Q: Which surface does this minibinder cover on its target, very short patch repair endonuclease from Pseudomonadota?

Target sequence: MGLHTPAKSHRWPGTSDQVSARMARVRVKGTEPEQRLSRFLIGQGFEFSANVSSLPGSPDVVFANQKVVIFVHGCFWHGHAGCRRATIPQNNREKWVAKIQANVKRDRRVSRALRNAGWSVLIIWECQRSERDLHKFLRRLLRKM

Starting binder: SREELIRELFEEFKRRYEEKIKWAIEFSKKEGLSKEEILEDLFNMFMDVAEKNGLLPFLMSLNGEEFEAMERIFREIFFPLI

Structure prediction before any mutation:
Amino acid sequence: MGLHTPAKSHRWPGTSDQVSARMARVRVKGTEPEQRLSRFLIGQGFEFSANVSSLPGSPDVVFANQKVVIFVHGCFWHGHAGCRRATIPQNNREKWVAKIQANVKRDRRVSRALRNAGWSVLIIWECQRSERDLHKFLRRLLRKM
Amino acid sequence: SREELIRELFEEFKRRYEEKIKWAIEFSKKEGLSKEEILEDLFNMFMDVAEKNGLLPFLMSLNGEEFEAMERIFREIFFPLI
């Protein structure tokens, strides 16, 4: 990929070196969508635990005192209804549909386990990233606190 | 090859998410999930990471044989941990 060749000129990112380099920079804590939410909440004056692995589904944000968890869901893998980002490719379509449906079923199981343990469960979608979206989400969060 | 890339991605995921993977397996065992269900949940965890890190275009580009190889390789690497 040269300086004058945008990444979008090819849908596939290219060689093994490019994929390996991207994977080597994978964030263990705080992917960009997660960091965006975290920065917003910190700016609103909240204190919380991030990337908690000890709860079902490894919630991205945990308010332990209020027993609220937040998941940042990618639109494709979690099947965001009506969302352009959730479009399923024609290649291997039946296999992708089956795996996404299984993941949605897992999402329901995880939410049920958390709610049975007394947690409120909130979802924010990766596409809900505007200031307006974040403030709408904030109103939902405050209703659970 | 794409198969080698897939293996590299799964090994990197295993290494970087070691703690979360261990906790997910132990929690799922306590919930009474089968080994096949646990493997599926680990794959779901990988896909969450992959989507958020911009790796979907690569995964969506796999043909049918490569997709089947992806499933086989994931089982090879993660089933022994369960």
């Amino acid at each position: 990929m040269g300086l004058h060749t945008p990444a979008k000129s090819h849908r596939w990112p290219g060689t093994s070196d490019q994929v390996s380099a991207r994977m080597a920079r994978v964030r263990v804590k705080g992917t960009e969508p997660e960091q965006r939410l975290s920065r917003f909440l910190i700016g609103q004056g909240f204190e919380f635990s991030a990337n908690v692995s000890s709860l079902p589904g490894s919630p991205d944000v945990v308010f332990a005192n209020q027993k609220v968890v937040i998941f940042v869901h990618g639109c494709f893998w979690h099947g965001h209804a009506g969302c352009r980002r959730a479009t399923i490719p024609q290649n291997n379509r039946e296999k992708w549909v089956a795996k996404i449906q299984a993941n949605v079923k897992r999402d329901r199981r995880v939410s049920r386990a958390l709610r049975n343990a007394g947690w409120s469960v909130l979802i924010i979608w990766e596409c809900q990233r505007s200031e307006r979206d974040l403030h709408k989400f904030l109103r939902r969060l405050l209703r659970k606190m | 090859s794409r198969e080698e890339l897939i293996r590299e991605l799964f090994e990197e995921f295993k290494r970087r998410y070691e703690e979360k993977i261990k906790w997910a397996i132990e929690f799922s065992k306590k919930e009474g999930l089968s080994k096949e269900e646990i493997l599926e949940d680990l794959f779901n965890m990988f896909m969450d990471v992959a989507e958020k890190n911009g790796l979907l275009p690569f995964l969506m580009s796999l043909n049918g044989e490569e997709f089947e190889a992806m499933e086989r390789i994931f089982r090879e690497i993660f089933f022994p941990l369960i």

A: It covers an aromatic patch formed by the target's Phe76, Trp77 and Trp96, bordered by basic Lys95, Lys99, Arg106 and Arg109 and by acidic Glu34 and Asp60. The starting binder also reaches the target's N-terminal stretch. All structures and binding changes here are computed, with none measured in the lab. Each design mutates the template, meaning the best binder so far.

Q: What does p.Glu8Leu + p.Glu19Ser + p.Asn44Met + p.Lys52Leu do?

A: Predicted affinity holds steady, so the template stays. Binder Leu52 gives up the lysine's salt bridges to target Glu34 and Asp60, lying against Thr31 and Glu126 instead. Binder Met44 keeps the backbone hydrogen bond to target Trp77 but drops the bond to Asn103, while Leu8 and Ser19 make no lasting contact. The lost polar links seem dispensable, unless new packing offsets them.

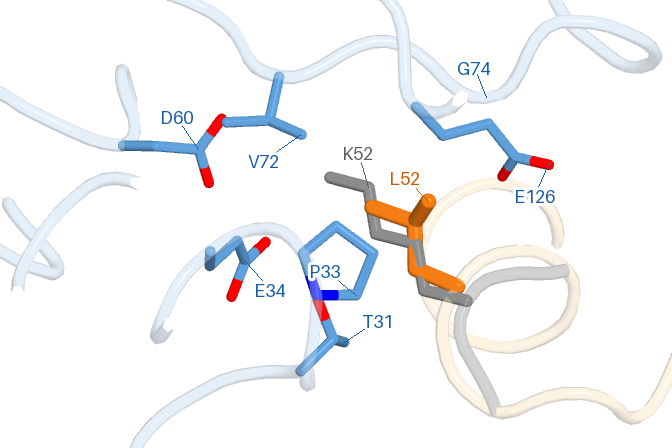
Position 52 in p.Lys52Leu is shown near target Thr31, Glu34, Asp60 and Glu126, with the old side chain gray, the new one orange and target residues blue. These views use one predicted model apiece and draw its polar contacts as dashes; the discussion ignores those that don't recur across predictions.

Q: And p.Glu8His + p.Phe13Val + p.Lys52Val + p.Phe67Gln?

A: This is a far poorer predicted binder. The binder's Phe67 rests against target Asn92, Lys95, Trp96 and Lys99, which glutamine only grazes, and neighboring Glu68 loses its salt bridge to target Lys95. Binder Val52 keeps only target Thr31, His8 meets target Met23, and Val13 is out of contact. Losing the aromatic ring is a plausible cause, though it is not isolated.

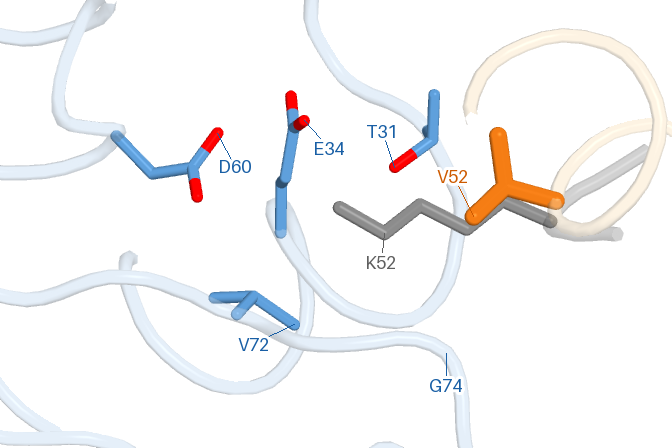
The p.Lys52Val site is drawn with target Thr31, Glu34, Asp60 and Val72.

Q: How does p.Leu9Met + p.Arg16Ile + p.Glu51Phe + p.Phe67Gln fare?

A: Predicted affinity falls sharply. Binder Glu51, in helix 2, hydrogen-bonds to the backbone of target Cys75, Phe76 and Trp77, and phenylalanine has no polar atoms to do that. Binder Gln67 again makes only slight contact, Ile16 loses a bond to target Ala24, and Met9 keeps leucine's partners. Position 51, position 67 or both could account for the drop.

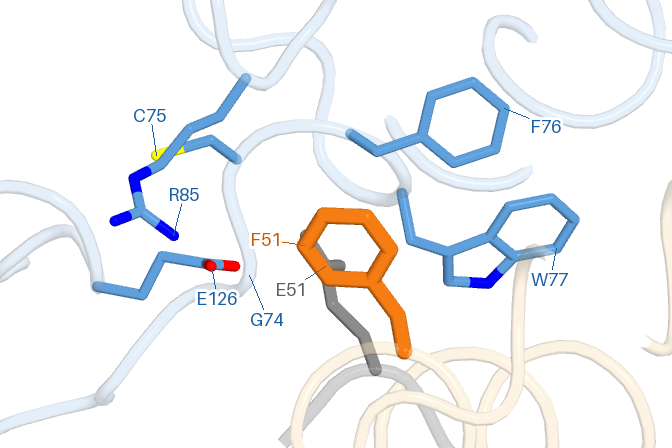
Target Gly74, Cys75, Phe76 and Trp77 appear around p.Glu51Phe.

Q: What about p.Trp23Leu + p.Met47Ser?

A: The pair is expected to hurt. Binder Met47 touches both target Trp77 and Trp96, whereas the short serine gains a backbone bond to Trp77 but cannot reach Trp96. Binder Leu23 keeps target Ser53 and loses Ser54. Methionine's long, flexible side chain probably suits the tryptophans better than a small polar one.

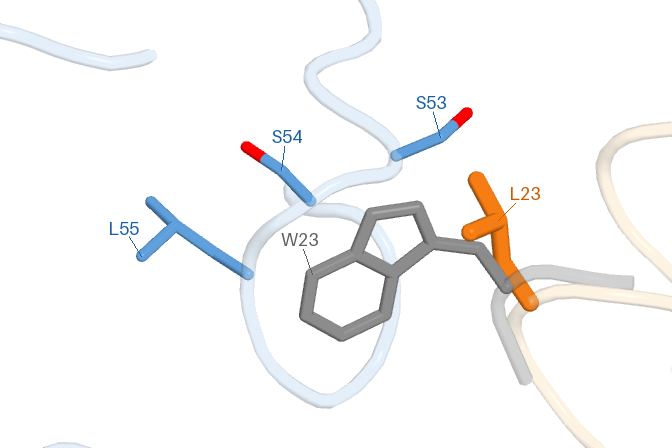
This view shows p.Trp23Leu with target Ser53, Ser54 and Leu55.

Q: What happens with p.Phe27Tyr + p.Lys52Glu?

A: The design ranks level with the template, which is retained. Binder Tyr27 sits against target Pro56 just as phenylalanine does. Binder Glu52 replaces the salt bridges with a negative charge near target Glu34. Tolerance of even this reversal suggests that the charge at 52 matters little.

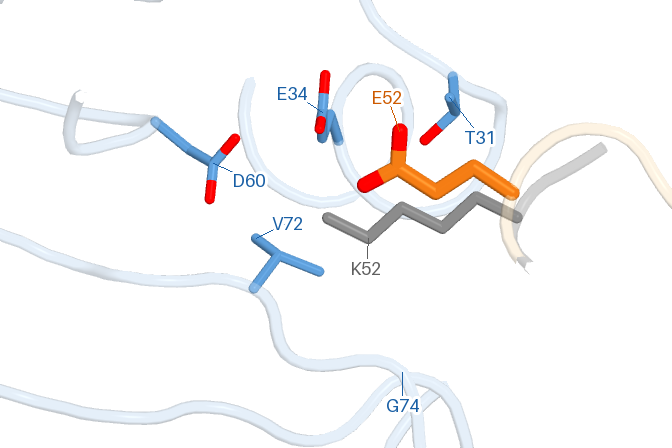
The p.Lys52Glu mutation is shown beside target Thr31, Glu34 and Asp60.

Q: And p.Trp23Gln + p.Asp41Phe?

A: The predicted effect is neutral, leaving the template as it is. Binder Gln23 trades tryptophan's packing for a hydrogen bond to target Ser53. Binder Phe41 loses aspartate's salt bridges to target Arg106 and Arg109, and nearby Asn44 loses contacts too. Neither the large ring nor those bridges appear essential.

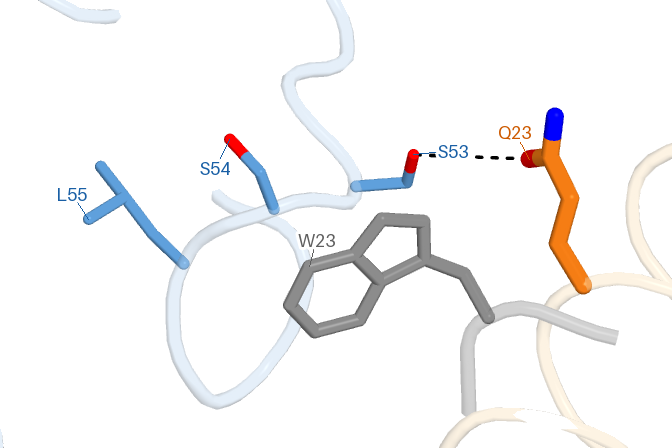
Target Ser53, Ser54 and Leu55 are drawn with p.Trp23Gln.

Q: What comes of p.Glu12Asp + p.Trp23Gly + p.Met45Ile + p.Leu59Phe?

A: Predicted affinity rises, and this becomes the template. Binder Ile45 reaches target Arg106, where methionine has no stable contact. Binder Phe59 puts an aromatic ring in leucine's place against target Trp96, and Asp12 stays on target Met23. Binder Gly23 hardly meets target Ser53, but Phe27 gains target Val110 and Ala113, and Glu31 gains target Arg109. Removing the bulky tryptophan may let helix 1 settle closer, although no single mutation can take the credit.

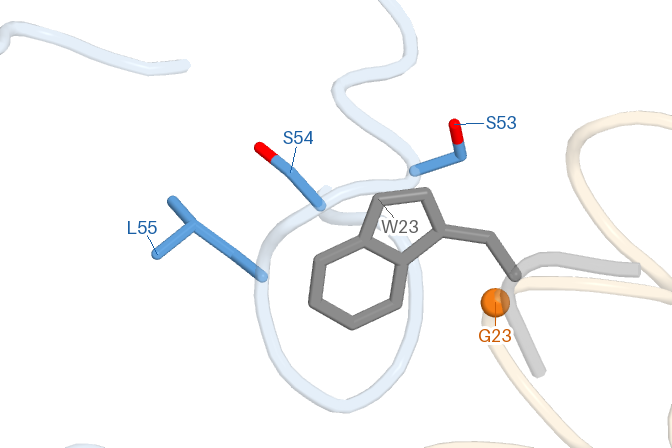
The p.Trp23Gly site appears with target Ser53, Ser54 and Leu55.

Q: How about p.Ile45Met + p.Asp48Glu?

A: It ranks lower than the new template. Restoring methionine at binder position 45 removes that position's contact with target Arg106. Binder Glu48 gains a salt bridge to that arginine but loses aspartate's hydrogen bond to target His78. Either loss may matter, and the new bridge does not appear to compensate.

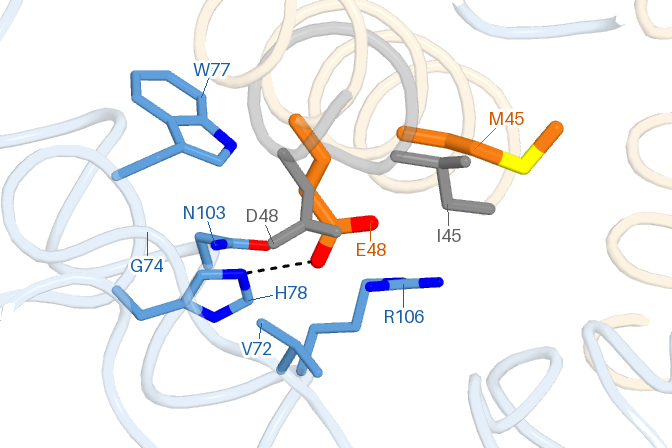
Both p.Asp48Glu and p.Ile45Met are shown with target Trp77, His78, Asn103 and Arg106.

Q: What does p.Phe43Leu + p.Met47Tyr + p.Asn53Glu + p.Phe59Met give?

A: It gives a poorer predicted binder. Binder Leu43 loses phenylalanine's contact with target Trp77, and Met59 only brushes target Trp96. Binder Tyr47 still touches both tryptophans and adds target Lys99, while Glu53 moves from target Val26 to Thr31. Thinner aromatic packing at 43 and 59 may be responsible, or tyrosine may fit less well despite its contacts.

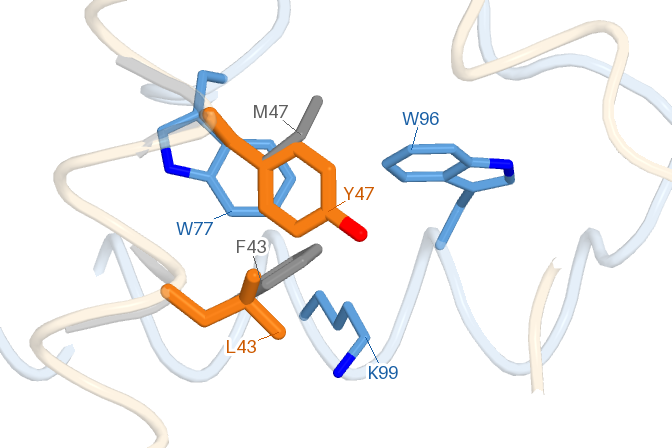
Target Trp77, Trp96 and Lys99 are drawn with p.Met47Tyr and p.Phe43Leu.

Q: And p.Leu5Arg + p.Phe74Glu?

A: These are expected to help, and both pass into the template. Neither new side chain has a lasting target contact, and the old binder Leu5 only skims target Val19. Elsewhere, binder Asn44 regains target Arg106, while Glu51 loses its packing against target Trp77. The contacts do not explain the gain.

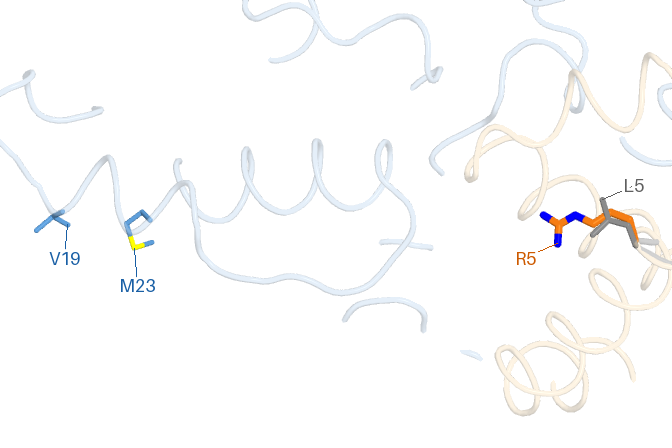
The p.Leu5Arg site is shown with target Val19 and Met23.

Q: What is the effect of p.Asn44Met + p.Asn63Asp?

A: Predicted affinity is essentially unchanged, and neither is kept. Binder Met44 preserves the bond to target Trp77 and adds contact with Ala102, while Asp63 stays marginal near target Asn92. That bond uses the binder's backbone, which may be why either side chain serves at 44.

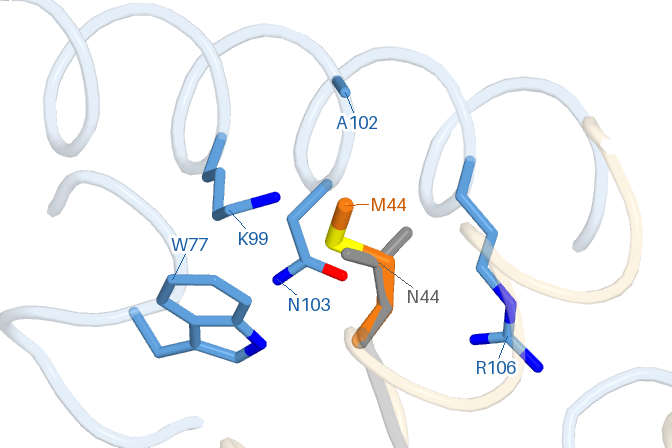
With the old binder laid onto the new pose, p.Asn44Met is shown near target Trp77, Ala102, Asn103 and Arg106.

Q: What about p.Met47Leu + p.Phe67Asp?

A: The predicted effect is strongly negative. Binder Asp67 forms a salt bridge with target Lys95 but gives up the ring's broad packing, including target Trp96. Binder Leu47 also loses that tryptophan, though it gains a backbone bond to target Trp77. As with glutamine at 67, a polar group seems a poor substitute for a ring covering tryptophan and the hydrocarbon stems of lysines.

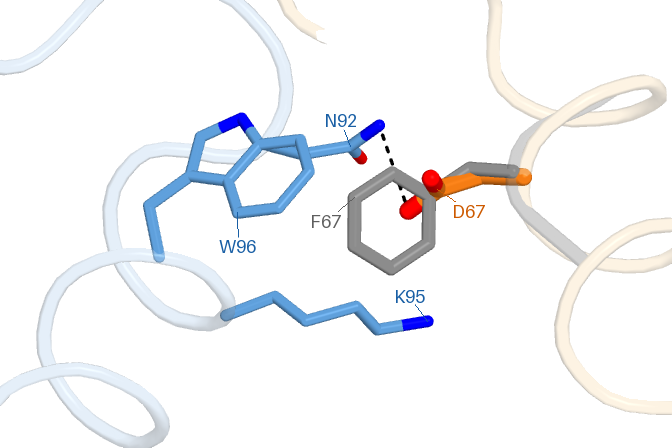
Target Asn92, Lys95 and Trp96 appear with p.Phe67Asp, the old binder laid onto the new pose.

Q: How does p.Phe43Val + p.Asp48Leu + p.Met60Glu + p.Glu68Leu do?

A: It ranks far lower, and the binder sits differently on the target. Binder Val43 loses target Trp77, and Glu60 loses target Phe76 while bringing a charge next to Pro89. Binder Leu48 touches target Trp77 but cannot hydrogen-bond to His78, and Leu68 forfeits the salt bridge to target Lys95. The combined losses probably loosen the interface.

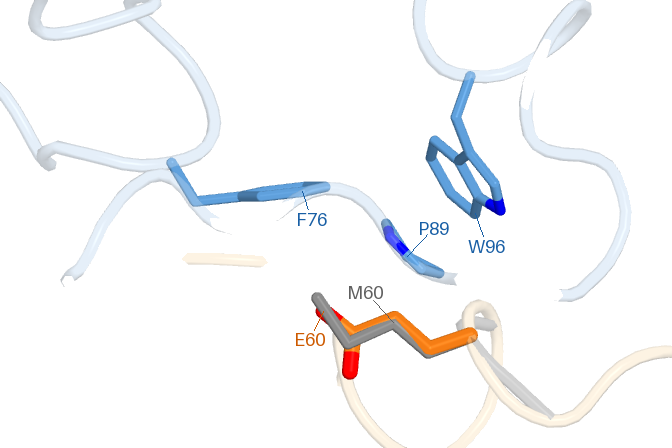
The p.Met60Glu site is drawn with target Phe76, Pro89 and Trp96, the old binder laid onto the new pose.

Q: And p.Glu19Asp + p.Asp48Glu + p.Glu51Tyr + p.Leu56Val?

A: Predicted affinity falls steeply. Binder Tyr51 hydrogen-bonds to target Glu126 but abandons the backbone of Cys75, Phe76 and Trp77. Binder Glu48 keeps the bond to target His78 this time, Val56 still meets target Phe76, and Asp19 remains peripheral. That makes position 51 the likeliest cause, echoing the phenylalanine there.

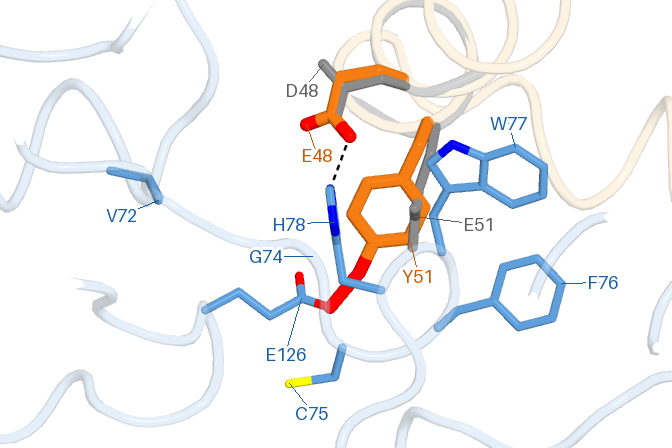
Here p.Glu51Tyr and p.Asp48Glu are shown with target Cys75, Phe76, Trp77, His78 and Glu126, the old binder laid onto the new pose.

Q: What does p.Leu33Met + p.Glu51His do?

A: It is expected to hurt. Binder Met33 keeps leucine's contact with target Arg109. Binder His51 bonds to target Glu126 and removes the like-charge pairing there, but it too loses the bonds to the target backbone. A carboxylate accepting hydrogen bonds from backbone amides seems worth more than relieving that repulsion.

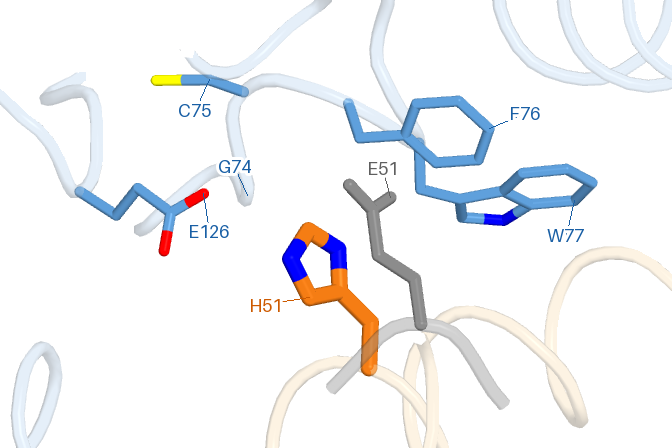
Target Cys75, Phe76, Trp77 and Glu126 are drawn around p.Glu51His.

Q: How about p.Glu31Ala + p.Asp48Asn?

A: The result is a poorer predicted binder. Binder Ala31 no longer reaches target Arg109, and Phe27 loses target Val110. Binder Asn48 still hydrogen-bonds to target His78, so that bond alone does not preserve the ranking. The cost could lie in helix 1's lost contacts or in the removal of negative charge from a binder facing basic residues.

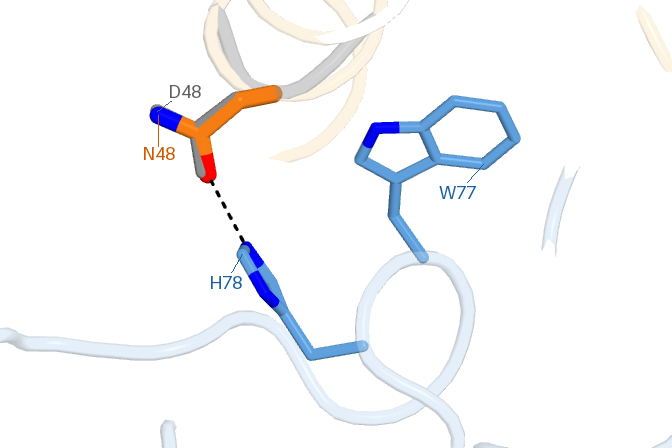
With the old binder laid onto the new pose, p.Asp48Asn appears beside target Trp77 and His78.

Q: And p.Glu19Pro + p.Lys52Arg?

A: The design ranks about even with the template, which stands. Binder Arg52 keeps the salt bridges to target Glu34 and Asp60 and the bond to Val72's backbone, though it loses lysine's packing. Binder Pro19, like glutamate, scarcely touches target Ser53. Position 52 again looks tolerant.

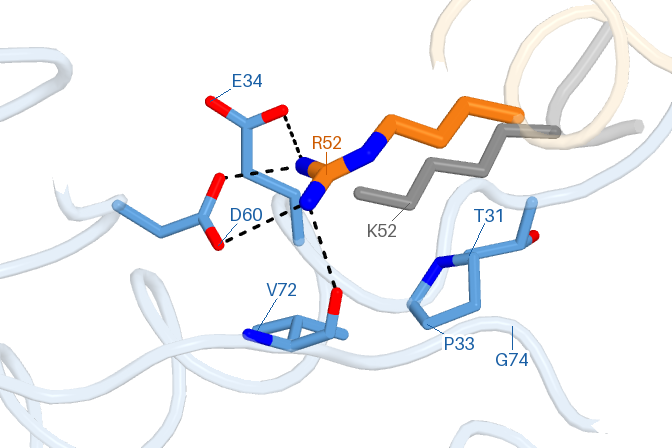
The p.Lys52Arg mutation is shown with target Glu34, Asp60 and Val72.

Q: Which design is best overall?

A: The template carrying p.Leu5Arg + p.Glu12Asp + p.Trp23Gly + p.Met45Ile + p.Leu59Phe + p.Phe74Glu ranks higher than the start, and its interface is predicted with confidence.

Final binder: SREERIRELFEDFKRRYEEKIKGAIEFSKKEGLSKEEILEDLFNIFMDVAEKNGLLPFFMSLNGEEFEAMERIEREIFFPLI

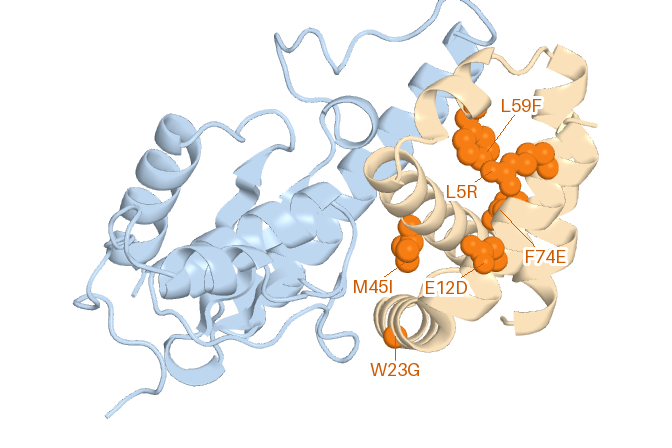
The whole final complex shows the target in pale blue, the binder in pale orange and side chains that differ from the start as orange spheres.

Q: What does this target want from a binder?

A: The predictions favor hydrophobic cover over the target's Phe76, Trp77 and Trp96: aromatic rings at binder positions 43, 59 and 67, methionine at 47 and 60, and leucine at 56. They also favor Glu51, which bonds to the target backbone, and Asp48 beside target His78. At the edge, the best design sets Ile45 against target Arg106, Phe27 against target Pro56, Val110 and Ala113, and Glu31 by target Arg109, with glycine at 23. Binder positions 44 and 52 accept quite different side chains.

The predictions argue against polar residues at binder position 67, rings at 51, smaller side chains at 43 or 47, and trading close packing for a salt bridge. Because every design combines mutations, these preferences are inferences from patterns across the designs.